The target was a bacterial RNase III domain-containing protein.

Target sequence: MAEQELAWTGDAVLGLFARQHVLARLGRIDTPAFLELTSNGFLSCMGRPTRIEAEIGLVYNREGLAAAFSYIEARLLPTWRTQQSRRARQRSAR

Starting minibinder sequence: NMSFEEEARELIEKAKGGDKEALKELIEFLGKYNPEAAKILAKVAKKGYKKALKSILELLEEYVKYASSPEDFADSAQSFITFRAAKAAKQ

Modelled complex:
């Protein structure tokens, strides 16, 4: 299976995670936060975006959704929290 | 002669079968590209986390077919190993 095929699945799993995480953390639909968490710009902070998505897809395919969410939490969430703090400061400076 | 994928896959297959020398060679292979990946895998093996080790080797065996370079493979391996080692330590 090609890397792109794993990333195709991983993209969907990341999207579901991001939507649920944004709702839980912000208490509302926030399309900009969702797009940022799933963006290539954000993923590039941890590595090549297609590779990151392929990693998620592999974990999902072999171990299921709960494992994939745990993987996303470990791999992406610390950096995402840093990005959210920066966004809040920039929003205040507007 | 042999691609990084063929070399790594052979080592992973042997390590899955219990070949401890192959596991040592796999750790050394990873260390060439990502020393932290090698360090964590060696720790997992030393602590005897058999479930975690099996899971790691299965993920690596499948993922090596898709990795773009040995550096990319070792970086992903670091992430997979760290994730599984953290779960094993909690159990």
């Amino acid at each position: 299976m090609a890397e792109q095929e794993l990333a195709w699945t991983g993209d969907a799993v990341l999207g579901l995670f991001a939507r649920q995480h944004v709702l839980a953390r912000l208490g509302r639909i926030d399309t900009p936060a969702f797009l940022e968490l799933t963006s290539n710009g954000f993923l590039s902070c941890m590595g090549r975006p297609t590779r990151i998505e392929a990693e998620i897809g592999l974990v999902y395919n072999r171990e299921g959704l709960a494992a994939a969410f745990s993987y996303i939490e470990a791999r992406l969430l610390p950096t995402w929290r840093t990005q959210q703090s920066r966004r809040a400061r920039q929003r205040s400076a507007r | 002669n042999m691609s990084f994928e063929e070399e790594a896959r052979e080592l992973i297959e042997k390590a899955k079968g219990g070949d401890k020398e192959a596991l040592k060679e796999l750790i050394e292979f990873l260390g060439k590209y990502n020393p932290e990946a090698a360090k964590i895998l060696a720790k997992v093996a030393k602590k005897g986390y058999k479930k975690a080790l099996k899971s790691i080797l299965e993920l690596l065996e499948e993922y090596v077919k898709y990795a773009s370079s040995p550096e990319d493979f070792a970086d992903s391996a670091q992430s997979f190993i760290t994730f599984r080692a953290a779960k094993a330590a909690k159990q």

None of these binders was made or tested, so every structure and every effect on binding is a prediction.

## Variant 1

In the presence of E58G, Y66I and R84M, predicted binding appeared enhanced. On binder helix 4, Gly58 gave up a salt bridge to target Arg62, and Ile66 lay against target Ala2 and Glu3, where tyrosine had covered Met1, Ala2 and Leu6. On helix 5, Met84 replaced a salt bridge to target Glu63 with packing against the same residue. Binder Leu59 also reached target Val59, while binder Tyr63 left target Ala54. Added nonpolar contact may have outweighed the lost charge pairs. This variant became the reference.

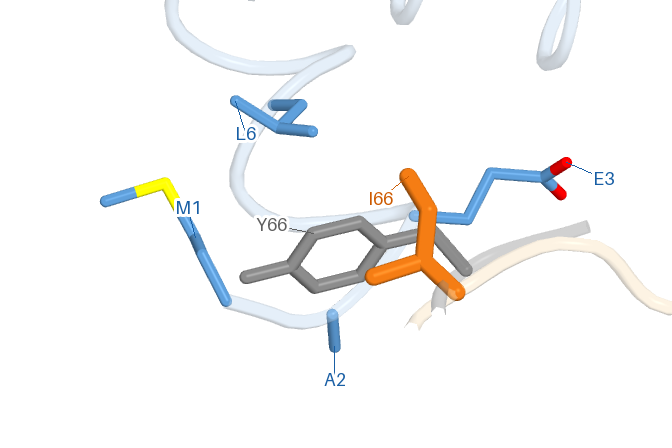
Y66I near target Met1, Ala2, Glu3 and Leu6, with the old side chain gray, the new one orange and target residues blue. Each close-up shows one of several predicted models, with close polar atoms joined by dashes; the text goes by what most predictions agree on, which may be fewer bonds.

## Variant 2

What was modeled here was E62D, S76D and F80R, and the combination appeared to impair binding severely. No reliable bound arrangement emerged. In the reference, binder Glu62 rested on target Leu58, binder Ser76 hydrogen-bonded to target Glu55, and binder Phe80 nestled among target Glu55, Leu58, Val59 and Tyr71. Aspartate would face a like charge, and arginine would bring charge into a largely nonpolar patch, so either could have contributed. The reference was kept.

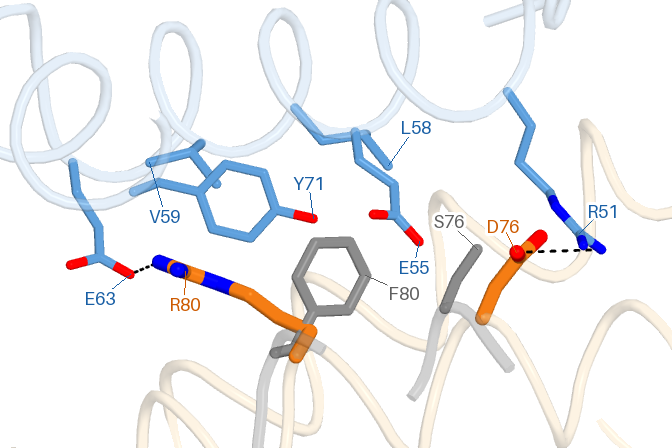
F80R and S76D, with target Arg51, Glu55, Leu58, Val59 and Tyr71.

## Variant 3

The variant with R9E and D72E was predicted to bind much more tightly than the reference. Position 9, on binder helix 1, had no consistent target contact before or after. On helix 5, Asp72 had formed salt bridges with target Arg48 and Arg51. The longer Glu72 kept the first and packed against Arg51, despite approaching the like-charged target Glu3.

Hydrogen bonds also appeared from binder Ser55, Ser76 and Ser79 to target Glu63, Arg51 and Tyr71, respectively. Glutamate's extra reach may have let the helix seat better, although an indirect effect of R9E could not be excluded. Both changes entered the reference.

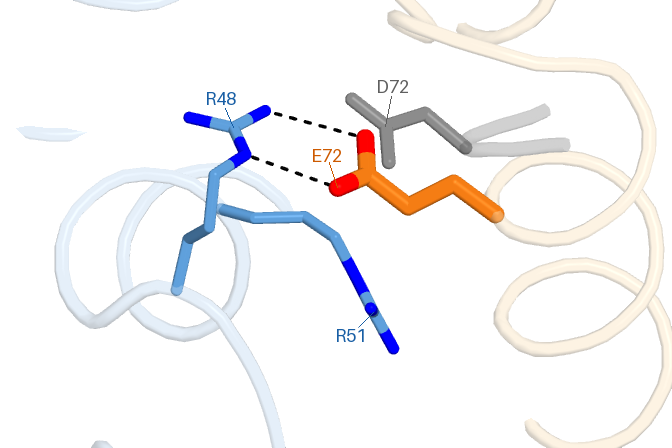
D72E beside target Arg48 and Arg51.

## Variant 4

The binder was changed by E62N, E72D and F80H, and what followed was a large predicted impairment. The complex could not be modeled with confidence. The changes shortened the binder side chains that had rested on target Leu58 and Arg51, and put a smaller, more polar ring in place of binder Phe80. Histidine is aromatic, but its nitrogens need hydrogen-bond partners that target Leu58 and Val59 were unlikely to supply. None of these changes was retained.

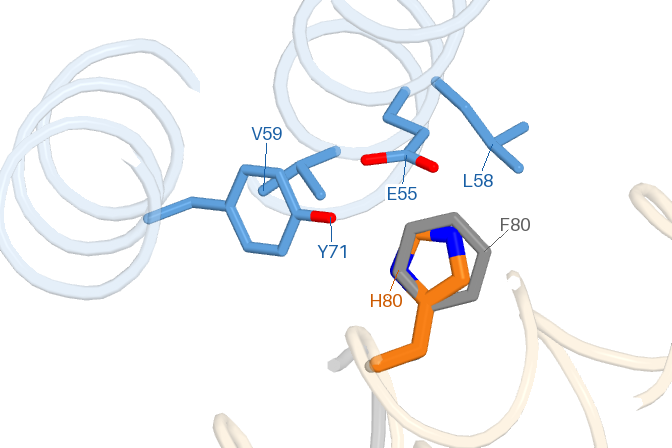
F80H among target Glu55, Leu58, Val59 and Tyr71.

## Variant 5

In this binder, E62Y and F83Y sharply reduced predicted binding. Binder Tyr62 kept the contact with target Leu58 and added Leu6. On helix 5, Phe83 had packed against target Ala67, Ser70 and Tyr71; tyrosine kept the latter two and hydrogen-bonded to the Ala67 backbone.

Elsewhere, however, binder Ser55, Leu59 and Ile66 lost their contacts with target Glu63, Val59 and Glu3, respectively. The bulkier side chains may have displaced helix 4, a reminder to look beyond the changed residues. The reference stood.

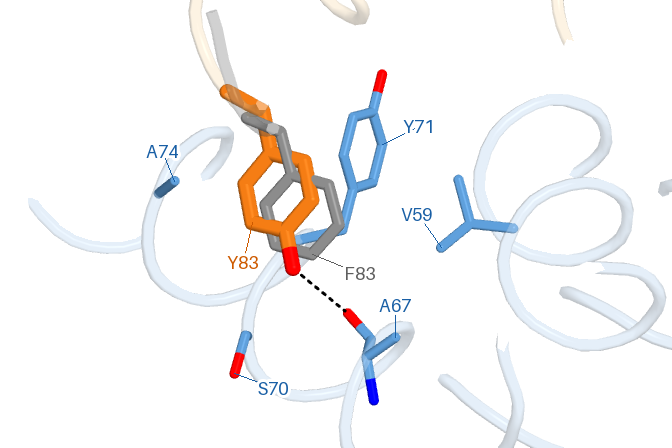
F83Y beside target Ala67, Ser70 and Tyr71.

## Variant 6

With G58I, S68P and F83Y present, modeled binding appeared greatly diminished. Binder Ile58 only grazed target Arg62, as glycine had. In the loop between binder helices 4 and 5, Pro68 could not make serine's hydrogen bond to target Arg48. Binder Tyr83 again bonded to the backbone of target Ala67, and binder Ser55 and Leu59 again lost contacts, as did Ser76 with target Arg51. The recurrence suggested that tyrosine's hydroxyl shifted the fit, though F83Y was not tested alone. The variant was set aside.

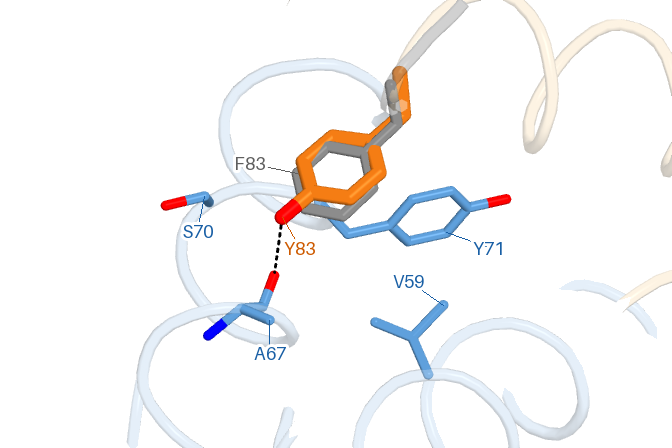
F83Y with target Val59, Ala67, Ser70 and Tyr71.

## Variant 7

The model here carried F80L and F83L, which appeared to impair binding heavily. Binder Leu80 touched only target Tyr71, losing Glu55, Leu58 and Val59, while binder Leu83 traded target Ala67 for Val59. Binder Ser79 lost its hydrogen bonds to target Tyr71 and Arg75, and a new salt bridge from binder Glu72 to target Arg51 did not compensate. Because leucine is also hydrophobic, the size and flat shape of the rings probably mattered. Both phenylalanines stayed.

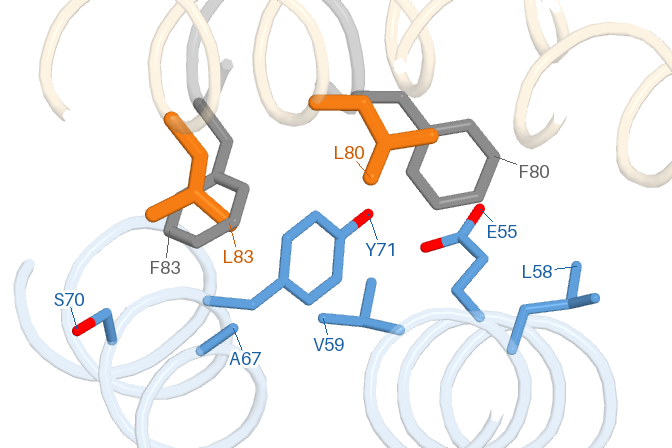
F80L and F83L against target Glu55, Leu58, Val59, Ala67, Ser70 and Tyr71.

## Variant 8

The variant with S55A, Y63L and S68I was expected to bind more tightly than the reference. On binder helix 4, Ala55 lost serine's hydrogen bond to target Glu63, and Leu63 merely brushed target Leu58, where tyrosine had packed. In the loop, Ile68 swapped a hydrogen bond to target Arg48 for packing against it, plausibly using arginine's nonpolar stem. Binder Ile66 also gained contact with target Leu6. Improved packing may explain the result, but no single change could be credited. All three joined the reference.

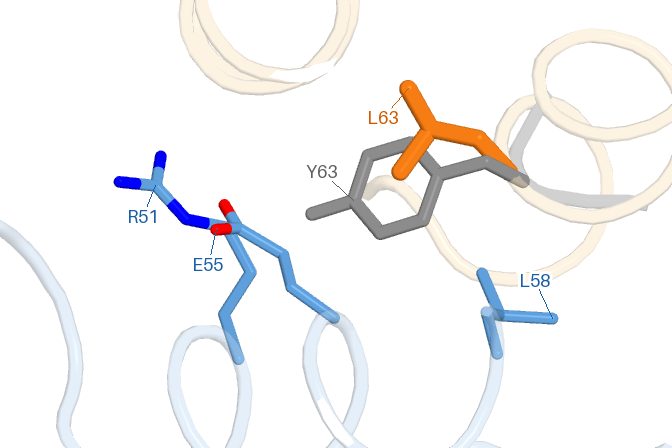
Y63L near target Arg51, Glu55 and Leu58.

## Variant 9

The binder received E72W and K87Q, and a steep fall in predicted binding followed. Binder Trp72 still packed on target Arg51 and removed the like-charge approach to Glu3, but forfeited the salt bridge to Arg48. Binder Gln87 lost lysine's faint contact with target Glu63 and Ala67.

Binder Ile68 also left target Arg48, and binder Asp75 lost its salt bridges to target Arg51 and Arg75. Added packing on helix 4 apparently could not offset this disruption around the arginines. The reference was unchanged.

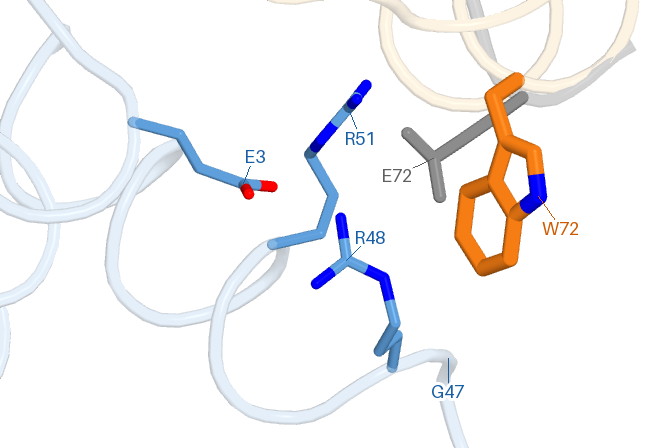
E72W near target Glu3, Arg48 and Arg51.

## Variant 10

Here E62Q, L63R and F83L strongly reduced computed binding. Binder Gln62 rested on target Leu58 as glutamate had. Binder Arg63 made more contact than leucine, including a salt bridge to target Glu55, but brought its positive charge close to target Arg51. Binder Leu83 lost target Ala67, and binder Ile66 and Ile68 came away from target Leu6 and Arg48. Repulsion and poorer packing may together have outweighed the new charge pair. The changes were dropped.

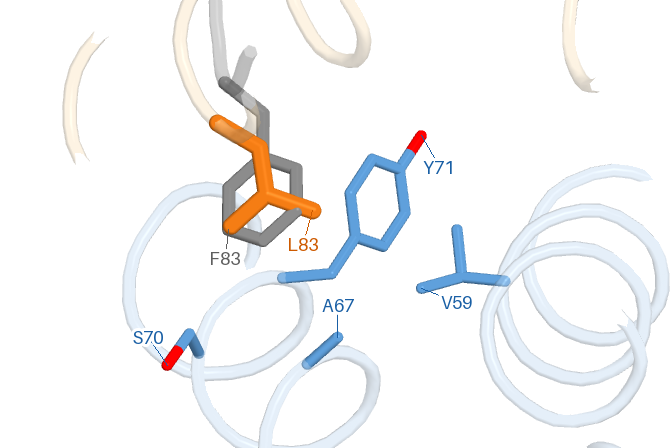
F83L beside target Val59, Ala67, Ser70 and Tyr71.

## Variant 11

In the presence of A38G, G58E and S76W, predicted binding appeared much weaker, and no dependable complex was obtained. Binder Ala38 had made no consistent target contact, but glycine there could have loosened helix 3. G58E restored the starting residue near target Arg62. Binder Ser76 had hydrogen-bonded to target Arg51 and Glu55, in a space probably too tight for tryptophan. The reference remained in place.

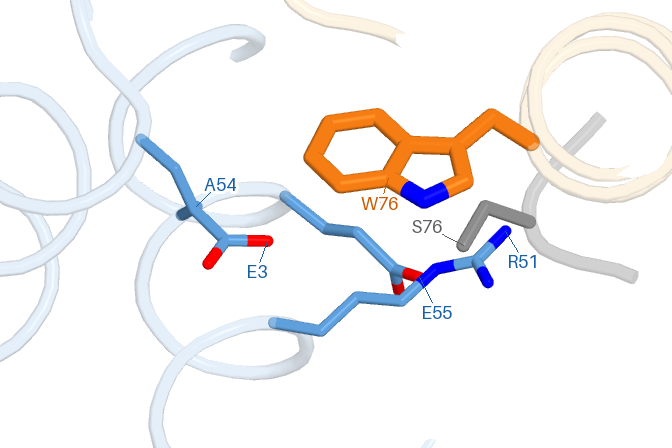
S76W with target Glu3, Arg51, Ala54 and Glu55.

## Variant 12

What was modeled next was I66M with F80D, and the pair appeared to impair binding greatly. The binder found no convincing placement. Methionine offered a more flexible substitute for binder Ile66, which had packed against target Glu3 and Leu6. Aspartate at 80 seemed the likelier problem, since it removed the ring covering target Leu58, Val59 and Tyr71 and put negative charge near Glu55. Neither change was kept.

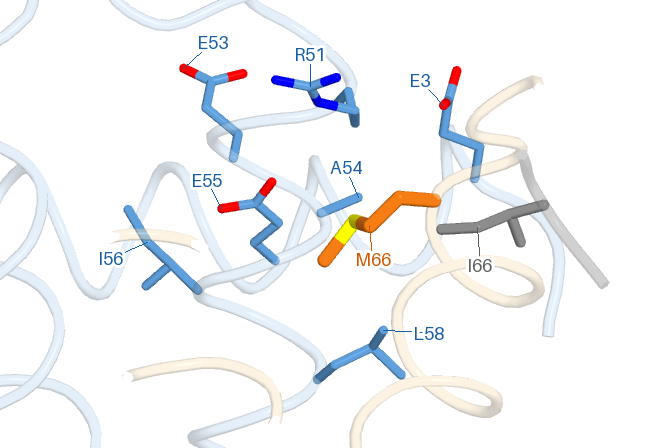
I66M, with the variant laid onto the reference's pose, near target Glu3, Arg51, Ala54, Glu55 and Leu58.

## Variant 13

The variant with E62D, D75E and S76N was predicted to bind far less tightly than the reference. Binder Asp62 stayed on target Leu58 and, along with binder Glu61, gained a salt bridge to target Arg62. On helix 5, however, Glu75 lost aspartate's bridges to target Arg51 and Arg75, and Asn76 packed against target Arg51 and Glu55 without serine's hydrogen bonds. Binder Ser79 also lost its bond to target Tyr71. This polar network seemed to depend on side-chain length as well as charge. The reference was retained.

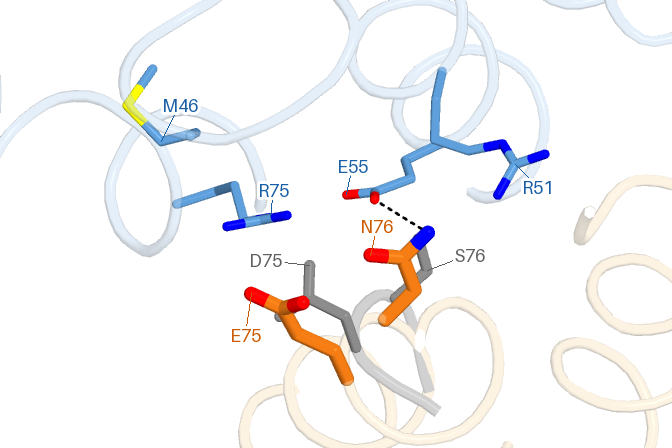
S76N and D75E among target Met46, Arg51, Glu55 and Arg75.

## Variant 14

The binder was altered by I66G, I68L and F83Y, and the predicted result was severe impairment. No trustworthy binding arrangement was found. Glycine removed the binder side chain that had packed on target Glu3 and Leu6, leucine changed the branching of the one against target Arg48, and tyrosine again added a hydroxyl near target Ala67. Without a reliable structure, their effects could not be separated. The variant was not pursued.

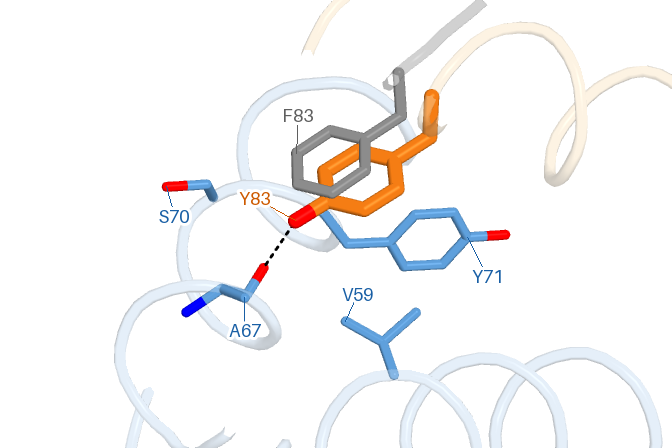
F83Y near target Val59, Ala67, Ser70 and Tyr71.

## Variant 15

In this binder, L59M and K87R left predicted binding about the same. On helix 4, Met59 kept leucine's contact with target Leu58 but exchanged Val59 and Arg62 for Glu63. On helix 5, Arg87 formed a salt bridge with target Glu63, which lysine had only skimmed. These conservative changes may each have been neutral, or may have canceled out. The reference was left as it was.

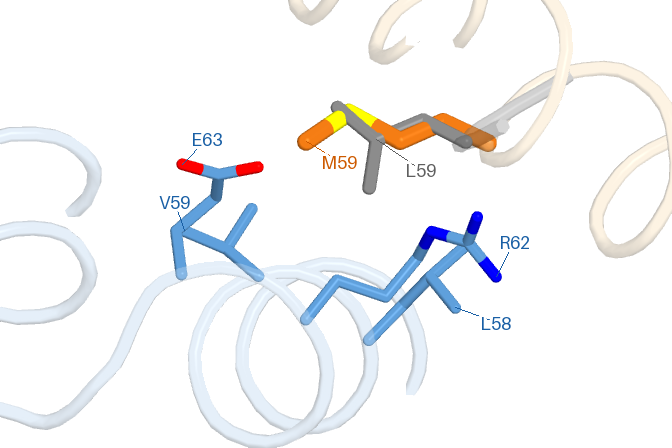
L59M beside target Leu58, Val59, Arg62 and Glu63.

## Variant 16

With A55D and D75Y present, modeled binding appeared sharply diminished. Binder Asp55 placed a like charge beside target Glu63, which alanine had hardly touched. Binder Tyr75 gave up the salt bridges to target Arg51 and Arg75 for glancing contact with Met46 and Arg75. Binder Ser79 lost its hydrogen bond to target Tyr71, though binder Lys87 gained a bridge to target Glu63. Both changes plausibly worsened the charge match, and neither was adopted.

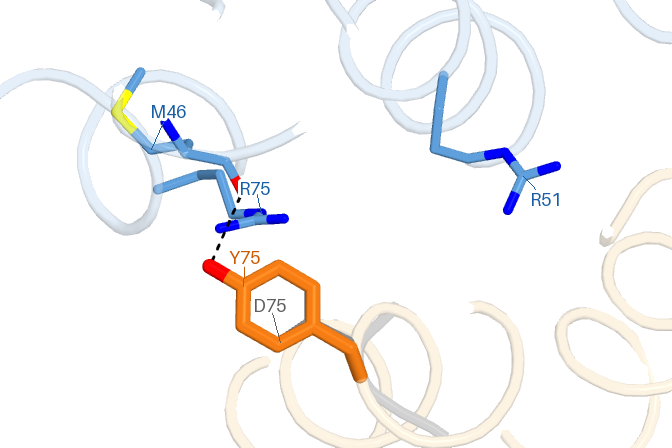
D75Y near target Met46, Arg51 and Arg75.

## What the predictions favored

The best design overall was variant 8, carrying R9E, S55A, E58G, Y63L, Y66I, S68I, D72E and R84M. Its interface was modeled with confidence, and it was predicted to bind far better than the starting design.

Final sequence: NMSFEEEAEELIEKAKGGDKEALKELIEFLGKYNPEAAKILAKVAKKGYKKALKAILGLLEELVKIAISPEEFADSAQSFITFMAAKAAKQ

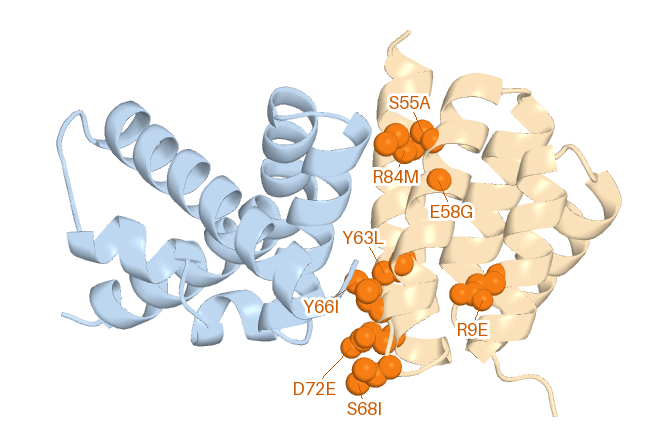
The final complex, with the target pale blue, the binder pale orange and side chains that differ from the start as orange spheres.

Because changes always came in groups, preferences at individual positions were inferences. The predictions favored phenylalanine at binder position 80, against target Glu55, Leu58, Val59 and Tyr71, and at 83, against target Ala67, Ser70 and Tyr71. Every variant replacing either ring fared much worse.

The target's arginines favored precisely sized partners on helix 5: Glu72 for target Arg48 and Arg51, and Asp75 for target Arg51 and Arg75. Small hydroxyl side chains completed this network, with binder Ser76 bonding to target Arg51 and Glu55, and binder Ser79 to target Tyr71 and Arg75.

Around this core, the models favored nonpolar packing from binder Leu59 on target Leu58 and Val59, Ile66 on target Glu3 and Leu6, Ile68 on target Arg48, and Met84 on target Glu63. Binder Glu62 was best left resting on target Leu58. The predictions argued against polar or smaller residues at binder position 80, tyrosine or leucine at 83, bulky rings at 72, 75 or 76, and like charges beside target Arg51, Glu55 or Glu63, even when a new salt bridge or hydrogen bond came with the changes.